# A nanobody against a viral DUF5872 protein

A tyrosine sits on a helical face of the target, its ring surrounded by hydrophobic side chains of the starting nanobody. The target is a DUF5872 domain-containing protein from a viral metagenome, and the sequence may be just one domain of it.

Target sequence: MPSRHTRKNTPWKGWNKQVPGTHQKTLMLKRCGKKCFLGSNKSFPICKKNTCTVSKKGVYAAYVRSRQYSSKGRKYKTIASKSRKMLLKM

Starting nanobody: QVQLQESGGGLVQAGGSLRLSCVASGRLSSSTILVWFRQAPGKERKFVAAILGDLTLYAESVKGRFTISRDNAKNTVHLQMNSLKPEDTAVYYCHSLDLRTEEEYWGKGTQVTVSS

The predicted pose of the binder on its target:
Amino acid sequence: MPSRHTRKNTPWKGWNKQVPGTHQKTLMLKRCGKKCFLGSNKSFPICKKNTCTVSKKGVYAAYVRSRQYSSKGRKYKTIASKSRKMLLKM
Amino acid sequence: QVQLQESGGGLVQAGGSLRLSCVASGRLSSSTILVWFRQAPGKERKFVAAILGDLTLYAESVKGRFTISRDNAKNTVHLQMNSLKPEDTAVYYCHSLDLRTEEEYWGKGTQVTVSS
Repeated sequence: MPSRHTRKNTPWKGWNKQVPGTHQKTLMLKRCGKKCFLGSNKSFPICKKNTCTVSKKGVYAAYVRSRQYSSKGRKYKTIASKSRKMLLKM
Repeated sequence: QVQLQESGGGLVQAGGSLRLSCVASGRLSSSTILVWFRQAPGKERKFVAAILGDLTLYAESVKGRFTISRDNAKNTVHLQMNSLKPEDTAVYYCHSLDLRTEEEYWGKGTQVTVSS
């Protein structure tokens, strides 16, 4: 690893504020639309990275996580129901 | 009707390993999710890991240390737990959920105790 540094400057600052996950979700929403998210505000992404293709693992992750949070709000129950139906079709 | 039976719990020192097993009596469909949960004293039951076919998911606190797997011939799911920490101390529960019927079953749990 070249310890030079090159990372102690601007890249570190900008990169932290544009964490790849957040930036990638924004690009995915713009390019692919809402079909890649089961929740609002870019939450519960389900498309394979760098594509607009719904991924079975993504839907599965959405299902498991929404079930964990189902007591915290109706929206999570809705996401669980939708993701379950998608998994059964795939 | 499915019955789930966990085994493999016990007392282990921090840094050690344990392998949990959960045997299902009765047939599990290909649409069945098998899940490990754990519950520490006085706390809510928490997700640990899940498997559906070849798809696996892990709680962030156990990624890299725990591995879920299934043995279809034996109707068994395993949880390999490595690099155990005192925070992993809990009763571990096996859970099955059929996506088609929404039928759920729980095992009785197995105690895992990790000492310092």

Numbering is sequential along each chain, without an antibody scheme. Every structure and every effect on binding here is computed, not measured.

That tyrosine is the target's Tyr60, which hydrogen-bonds to the backbone of the binder's CDR2 loop and also meets Ile33 of CDR1. The binder's CDR3 covers target Tyr63, Leu87 and Leu88 and forms salt bridges with Arg67 and Arg84, while framework Phe47 rests against target Val64 and Gln68. All replacements are in the binder. Each trial starts from the baseline, the best design so far, and is compared with it.

Trial 1. Changing alanine 50 to phenylalanine, leucine 52 to asparagine and leucine 99 to methionine makes the modelled interaction far weaker. No reliable pose emerges, so only the old contacts can guide us. In CDR2, Ala50 and Leu52 both meet target Tyr60, where a new ring may crowd the site and asparagine offers less nonpolar surface. Methionine may also fit CDR3's hydrophobic patch differently.

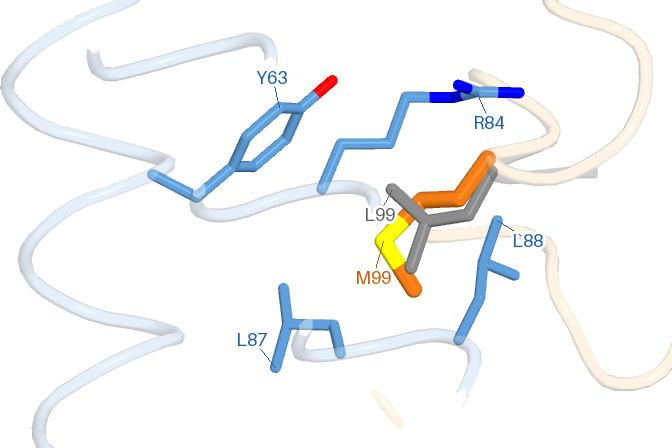
Leucine 99 to methionine, overlaid on the earlier pose near Tyr63, Arg84, Leu87 and Leu88, with the old side chain gray, the new one orange and target residues blue. These views use one predicted model apiece and draw its polar contacts as dashes; a bond that most other predictions lack is treated as absent in the text.

Trial 2. With isoleucine 51 to tryptophan, leucine 57 to isoleucine and leucine 99 to glutamate, the design is predicted to bind far worse. Its placement is uncertain. Leu99 lies against target Tyr63, Leu87 and Leu88, and burying a charge there is probably costly, although either CDR2 replacement could contribute.

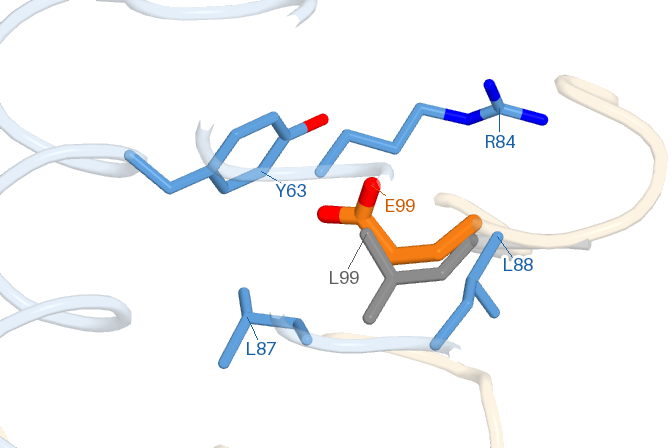
Leucine 99 to glutamate, overlaid near target Tyr63, Arg84, Leu87 and Leu88.

Trial 3. Leucine 55 to alanine, threonine 56 to methionine and leucine 57 to arginine, all in CDR2, weaken the modelled interaction greatly. No dependable pose results. In the baseline, both leucines cover target Tyr60, and Leu57 also reaches Ala61 and Val64. Alanine gives up surface, while arginine brings positive charge to an already basic face.

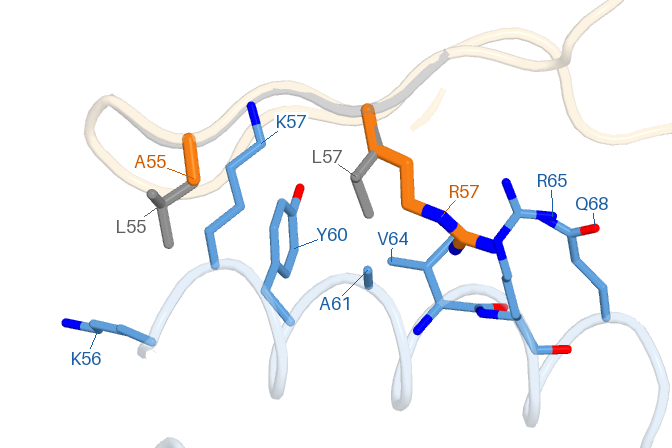
Leucine 57 to arginine and leucine 55 to alanine, overlaid near target Lys57, Tyr60 and Val64.

Trial 4. After leucine 52 to tyrosine, threonine 56 to proline and glutamate 103 to alanine, the modelled interaction gets stronger. The pose shifts. Tyr52 keeps the backbone hydrogen bond and packing with target Tyr60, and its larger side chain also reaches Leu87. Pro56 only grazes target Lys57, and position 103 has no lasting contact before or after. The added reach is a plausible cause, though not an isolated one. All three replacements enter the baseline.

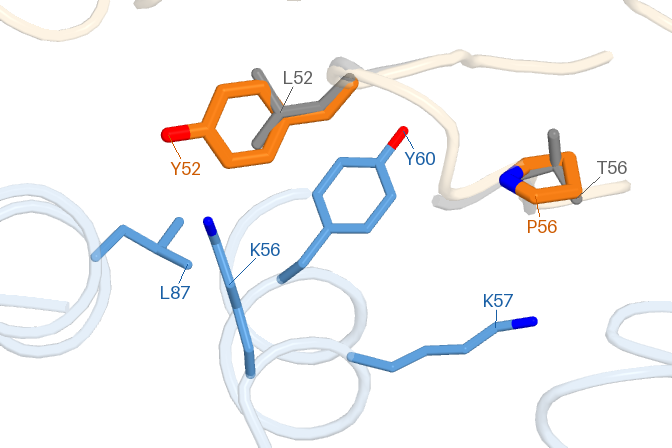
Leucine 52 to tyrosine and threonine 56 to proline, in the new pose near target Lys57, Tyr60 and Leu87.

Trial 5. Predicted binding is far worse with proline 56 to alanine and leucine 57 to threonine. The complex cannot be placed reliably. Threonine is shorter and more polar than leucine, so it probably covers target Tyr60, Ala61 and Val64 poorly. Losing proline may also loosen the loop.

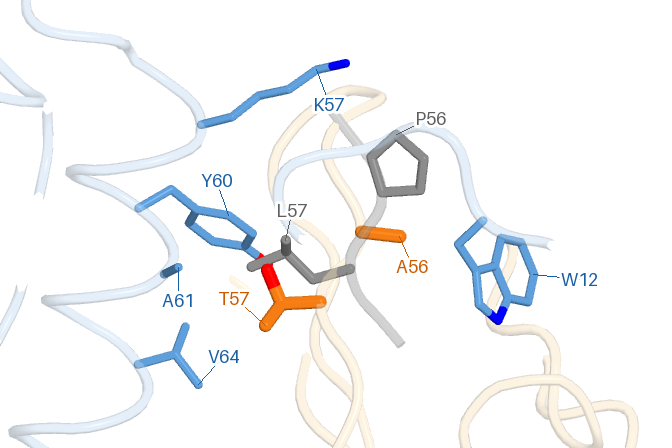
Leucine 57 to threonine and proline 56 to alanine, near target Lys57, Tyr60, Ala61 and Val64.

Trial 6. Tyrosine 52 to aspartate, leucine 55 to phenylalanine and leucine 97 to valine give a much weaker modelled interaction. There is no trustworthy pose to inspect. Aspartate removes the ring lying against target Tyr60 and Leu87, a likely cost. The other replacements alter packing near target Lys56 and Tyr63, and their shares cannot be separated.

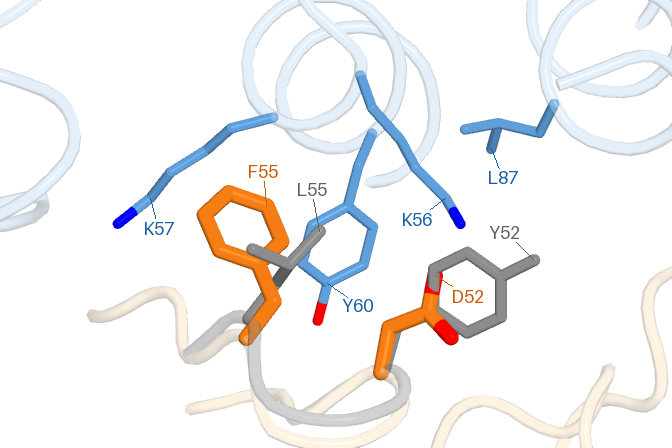
Leucine 55 to phenylalanine and tyrosine 52 to aspartate, overlaid near target Lys56, Tyr60 and Leu87.

Trial 7. The variant with leucine 57 to phenylalanine, tyrosine 58 to valine and glutamate 104 to aspartate is predicted to bind much worse. Its pose is unresolved. Phenylalanine is hydrophobic but may be the wrong shape for the space beside target Ala61 and Val64. Binder Tyr58 has no persistent target contact, and shortening Glu104 could disturb its salt bridge with target Arg67.

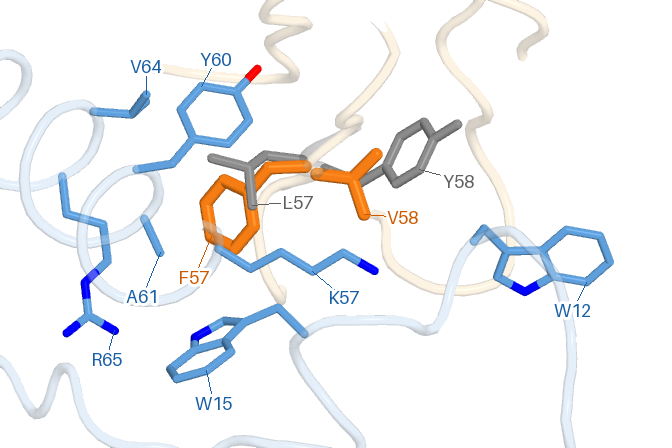
Leucine 57 to phenylalanine and tyrosine 58 to valine, near target Tyr60, Ala61 and Val64.

Trial 8. Aspartate 54 to serine and leucine 97 to valine strengthen the modelled interaction. The pose moves, but the contacts do not explain the gain. Position 54 in CDR2 stays free of steady contact, and Val97 in CDR3 only brushes target Tyr63 and Arg67, which leucine packed against. Both replacements are carried forward.

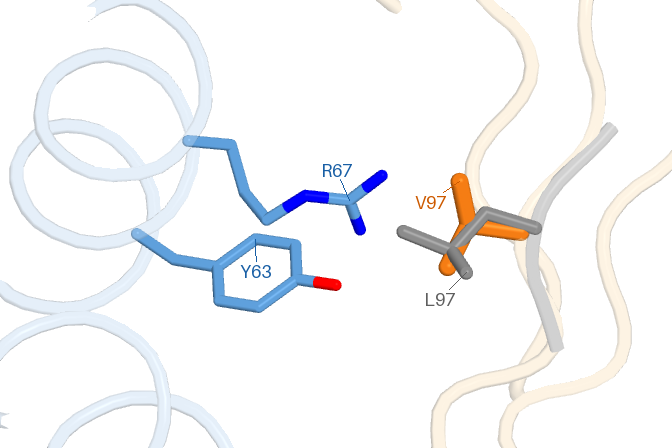
Leucine 97 to valine, beside target Tyr63 and Arg67.

Trial 9. With serine 31 to threonine, leucine 55 to aspartate and valine 97 to leucine, the modelled interaction gets weaker. In a shifted pose, Asp55 gives up packing on target Lys56, forms a salt bridge with Lys57 and stays on Tyr60. Leu97 packs against target Tyr63, and position 31 in CDR1 still just grazes Leu88. These reasonable-looking contacts do not account for the decline.

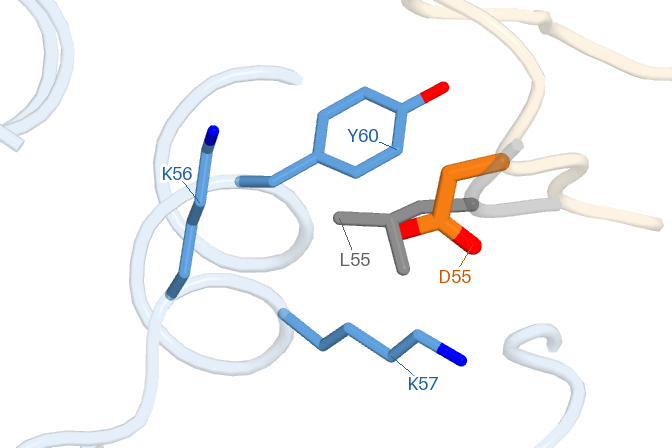
Leucine 55 to aspartate, beside target Lys56, Lys57 and Tyr60.

Trial 10. Alanine 50 to leucine, tyrosine 52 to isoleucine and leucine 99 to valine leave predicted binding far worse. No convincing pose is found. All three new side chains are hydrophobic, which suggests that size and shape matter too. Leucine may crowd target Tyr60, while the smaller residues at 52 and 99 may fall short of Leu87.

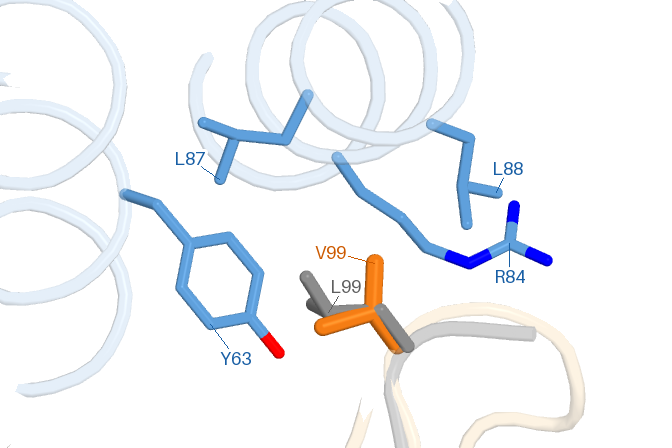
Leucine 99 to valine, overlaid near target Tyr63, Arg84, Leu87 and Leu88.

Trial 11. The modelled interaction weakens sharply with leucine 57 to serine, arginine 100 to methionine and glutamate 104 to tryptophan. The binder's position is uncertain. Serine removes most of the nonpolar surface facing target Tyr60, Ala61 and Val64, and tryptophan cannot form a salt bridge with Arg67. Binder Arg100 meets target Arg84 through a backbone hydrogen bond, so its side chain's role is unclear.

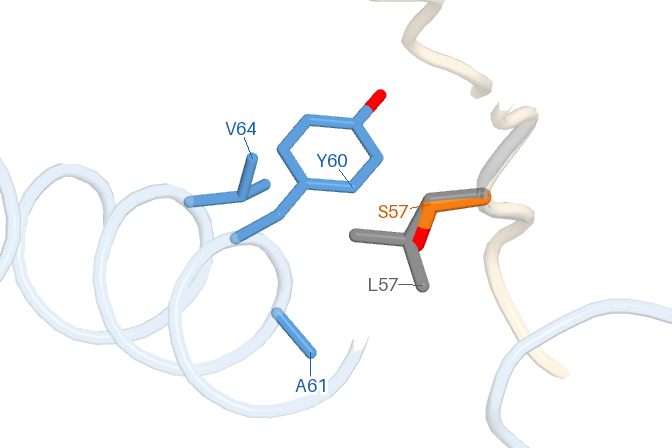
Leucine 57 to serine, overlaid near target Tyr60, Ala61 and Val64.

Trial 12. Given serine 31 to threonine and valine 97 to leucine, the nanobody is predicted to bind worse. Yet light touches become closer packing, with Thr31 on target Leu88 and Leu97 on Tyr63, so the contacts offer no explanation. This pair also appears in trial 9, whose decline therefore need not come from Asp55.

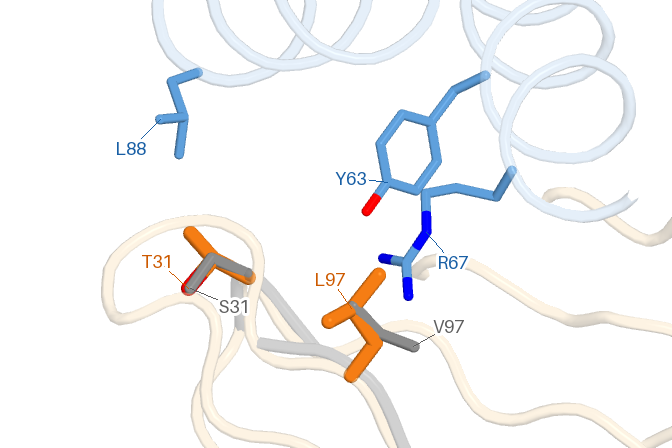
Valine 97 to leucine and serine 31 to threonine, in the new pose near target Tyr63, Arg67 and Leu88.

Trial 13. Tyrosine 52 to histidine and leucine 99 to isoleucine produce a weaker modelled interaction. The pose shifts. His52 holds target Tyr60 but no longer reaches Leu87, and Ile99 keeps Leu87 and Leu88 but loses packing on Tyr63 and Arg84. These losses seem to outweigh gains elsewhere, including a salt bridge from framework Glu44 to target Lys72.

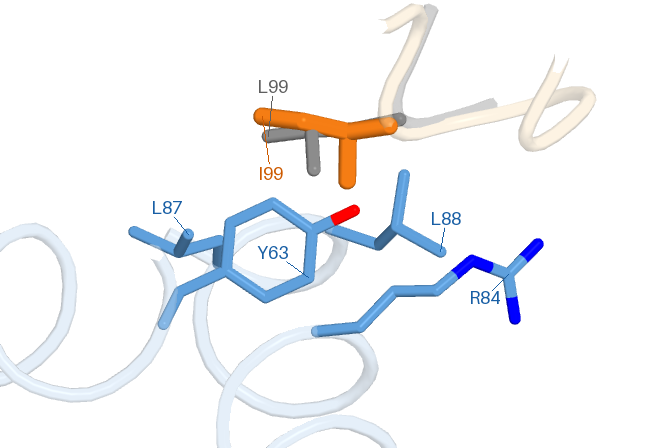
Leucine 99 to isoleucine, beside target Tyr63, Arg84, Leu87 and Leu88.

Trial 14. A design carrying serine 31 to asparagine, tyrosine 52 to proline and leucine 99 to glutamine is predicted to bind far worse. It has no well-defined pose. Proline removes the aromatic ring from target Tyr60 and may distort CDR2, while glutamine puts a polar amide against the largely nonpolar patch around Leu87.

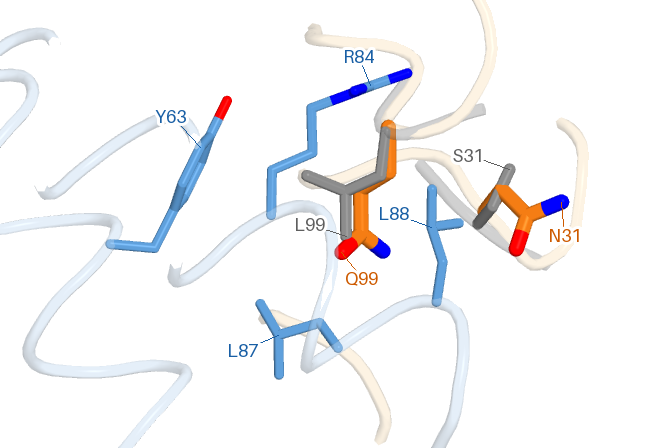
Leucine 99 to glutamine and serine 31 to asparagine, overlaid near target Tyr63, Leu87 and Leu88.

Trial 15. Under tyrosine 52 to leucine, valine 97 to leucine and glutamate 104 to phenylalanine, the modelled interaction gets much weaker. Leu52 retains target Tyr60 but loses Leu87, and Phe104 merely skims Arg67 where glutamate formed a salt bridge. Binder Phe47 also leaves target Gln68. Fuller packing by Leu97 and a salt bridge from binder Glu44 to target Lys72 apparently fail to compensate.

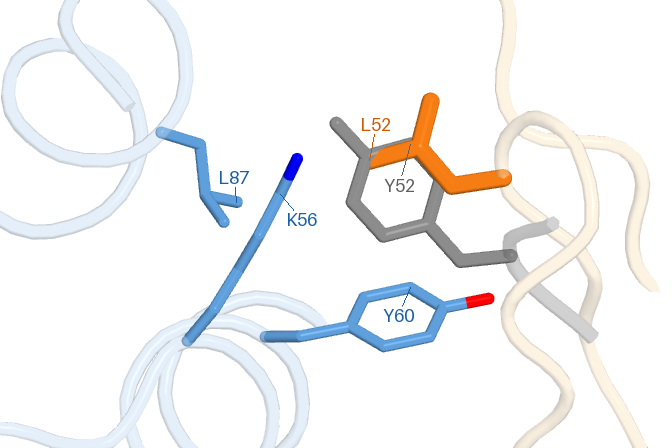
Tyrosine 52 to leucine, beside target Lys56, Tyr60 and Leu87.

Trial 16. Leucine 55 to aspartate and glutamate 104 to glycine make predicted binding worse. As the pose shifts, Asp55 pairs with target Lys57 and keeps the backbone hydrogen bond to Tyr60, but leucine's packing on that ring is gone. Gly104 gives up target Arg67, and binder Tyr52 loses Leu87. Closer packing by Val97 and the Glu44 bridge to target Lys72 seem insufficient to offset this.

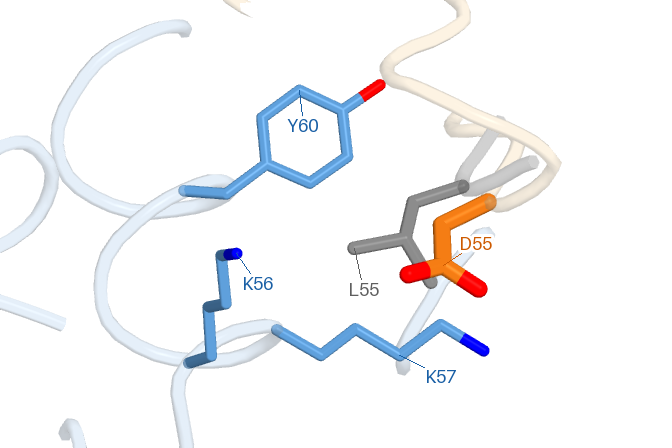
Leucine 55 to aspartate, near target Lys56, Lys57 and Tyr60.

Trial 17. With leucine 55 to aspartate, valine 97 to leucine and glutamate 104 to glycine, the design is predicted to bind better. Asp55 bridges to target Lys57 and packs on Tyr60, while Leu97 lies against Tyr63, Val64 and Arg67. Binder Ile33 and Val35 gain target Val64, and Phe37 replaces Phe47 at Gln68. The Arg67 salt bridge, Tyr52's reach to Leu87 and Ile51's hydrogen bond to Tyr60 are lost.

Only Leu97 separates this variant from trial 16, so it makes the difference in this setting. Since it also appears in weaker-ranked variants, its benefit probably depends on its companions, perhaps on room left by Gly104. All three replacements join the baseline.

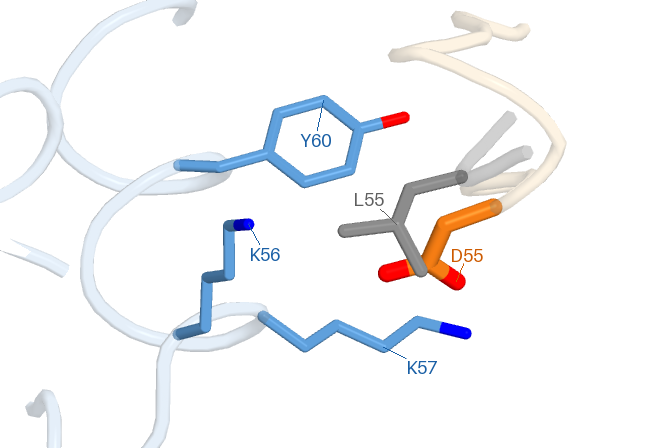
Leucine 55 to aspartate, with target Lys56, Lys57 and Tyr60.

Trial 18. Isoleucine 51 to valine, tyrosine 52 to glutamine and arginine 100 to lysine weaken the modelled interaction severely. No reliable pose remains. Ile51 hardly meets target Tyr60 and Arg100 bonds to Arg84 through the backbone, so the likeliest cost is losing Tyr52's ring against target Lys56 and Tyr60.

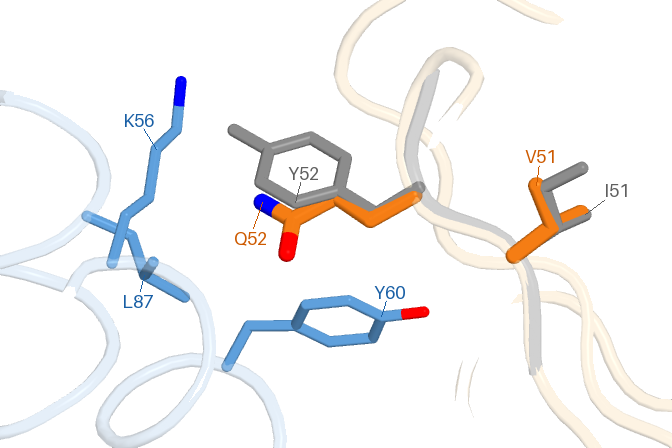
Tyrosine 52 to glutamine and isoleucine 51 to valine, overlaid near target Lys56, Tyr60 and Leu87.

The best design overall comes from trial 17. It has a confidently modelled interface and is predicted to bind far better than the start, from which it differs by Tyr52, Ser54, Asp55, Pro56, Ala103 and Gly104.

Final nanobody: QVQLQESGGGLVQAGGSLRLSCVASGRLSSSTILVWFRQAPGKERKFVAAIYGSDPLYAESVKGRFTISRDNAKNTVHLQMNSLKPEDTAVYYCHSLDLRTEAGYWGKGTQVTVSS

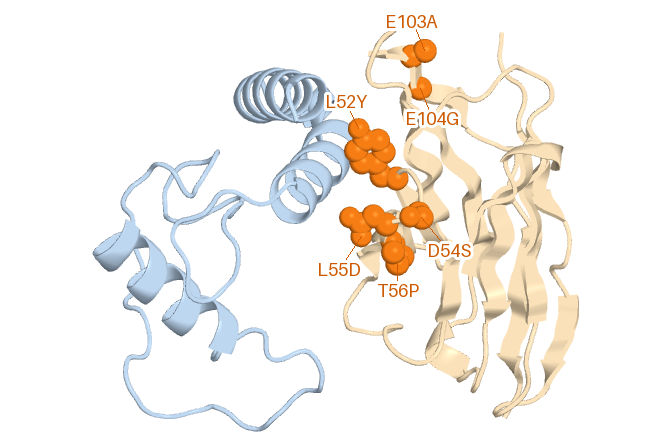
The final complex, with the target pale blue, the binder pale orange and side chains that differ from the start as orange spheres.

The predictions favor close nonpolar coverage of target Tyr60, Tyr63, Val64 and Leu87. Around Tyr60, that means small Ala50, aromatic Tyr52 and Leu57 in the binder, supported by Ile33 and backbone hydrogen bonds from CDR2. In CDR3, they favor Leu99 between target Tyr63 and Leu87, and Leu97 when Asp55 and Gly104 accompany it. At the basic rim, the final model pairs binder Asp55 with target Lys57, Glu44 with Lys72 and Glu102 with Arg84, although a new salt bridge does not guarantee a predicted gain.

The predictions discourage bulk at binder position 50, giving up tyrosine at 52, and replacing leucine at 57 or 99, whether with a polar residue or another hydrophobic one. Those replacements always come with others, so this advice rests on a recurring pattern, with no single one tested alone.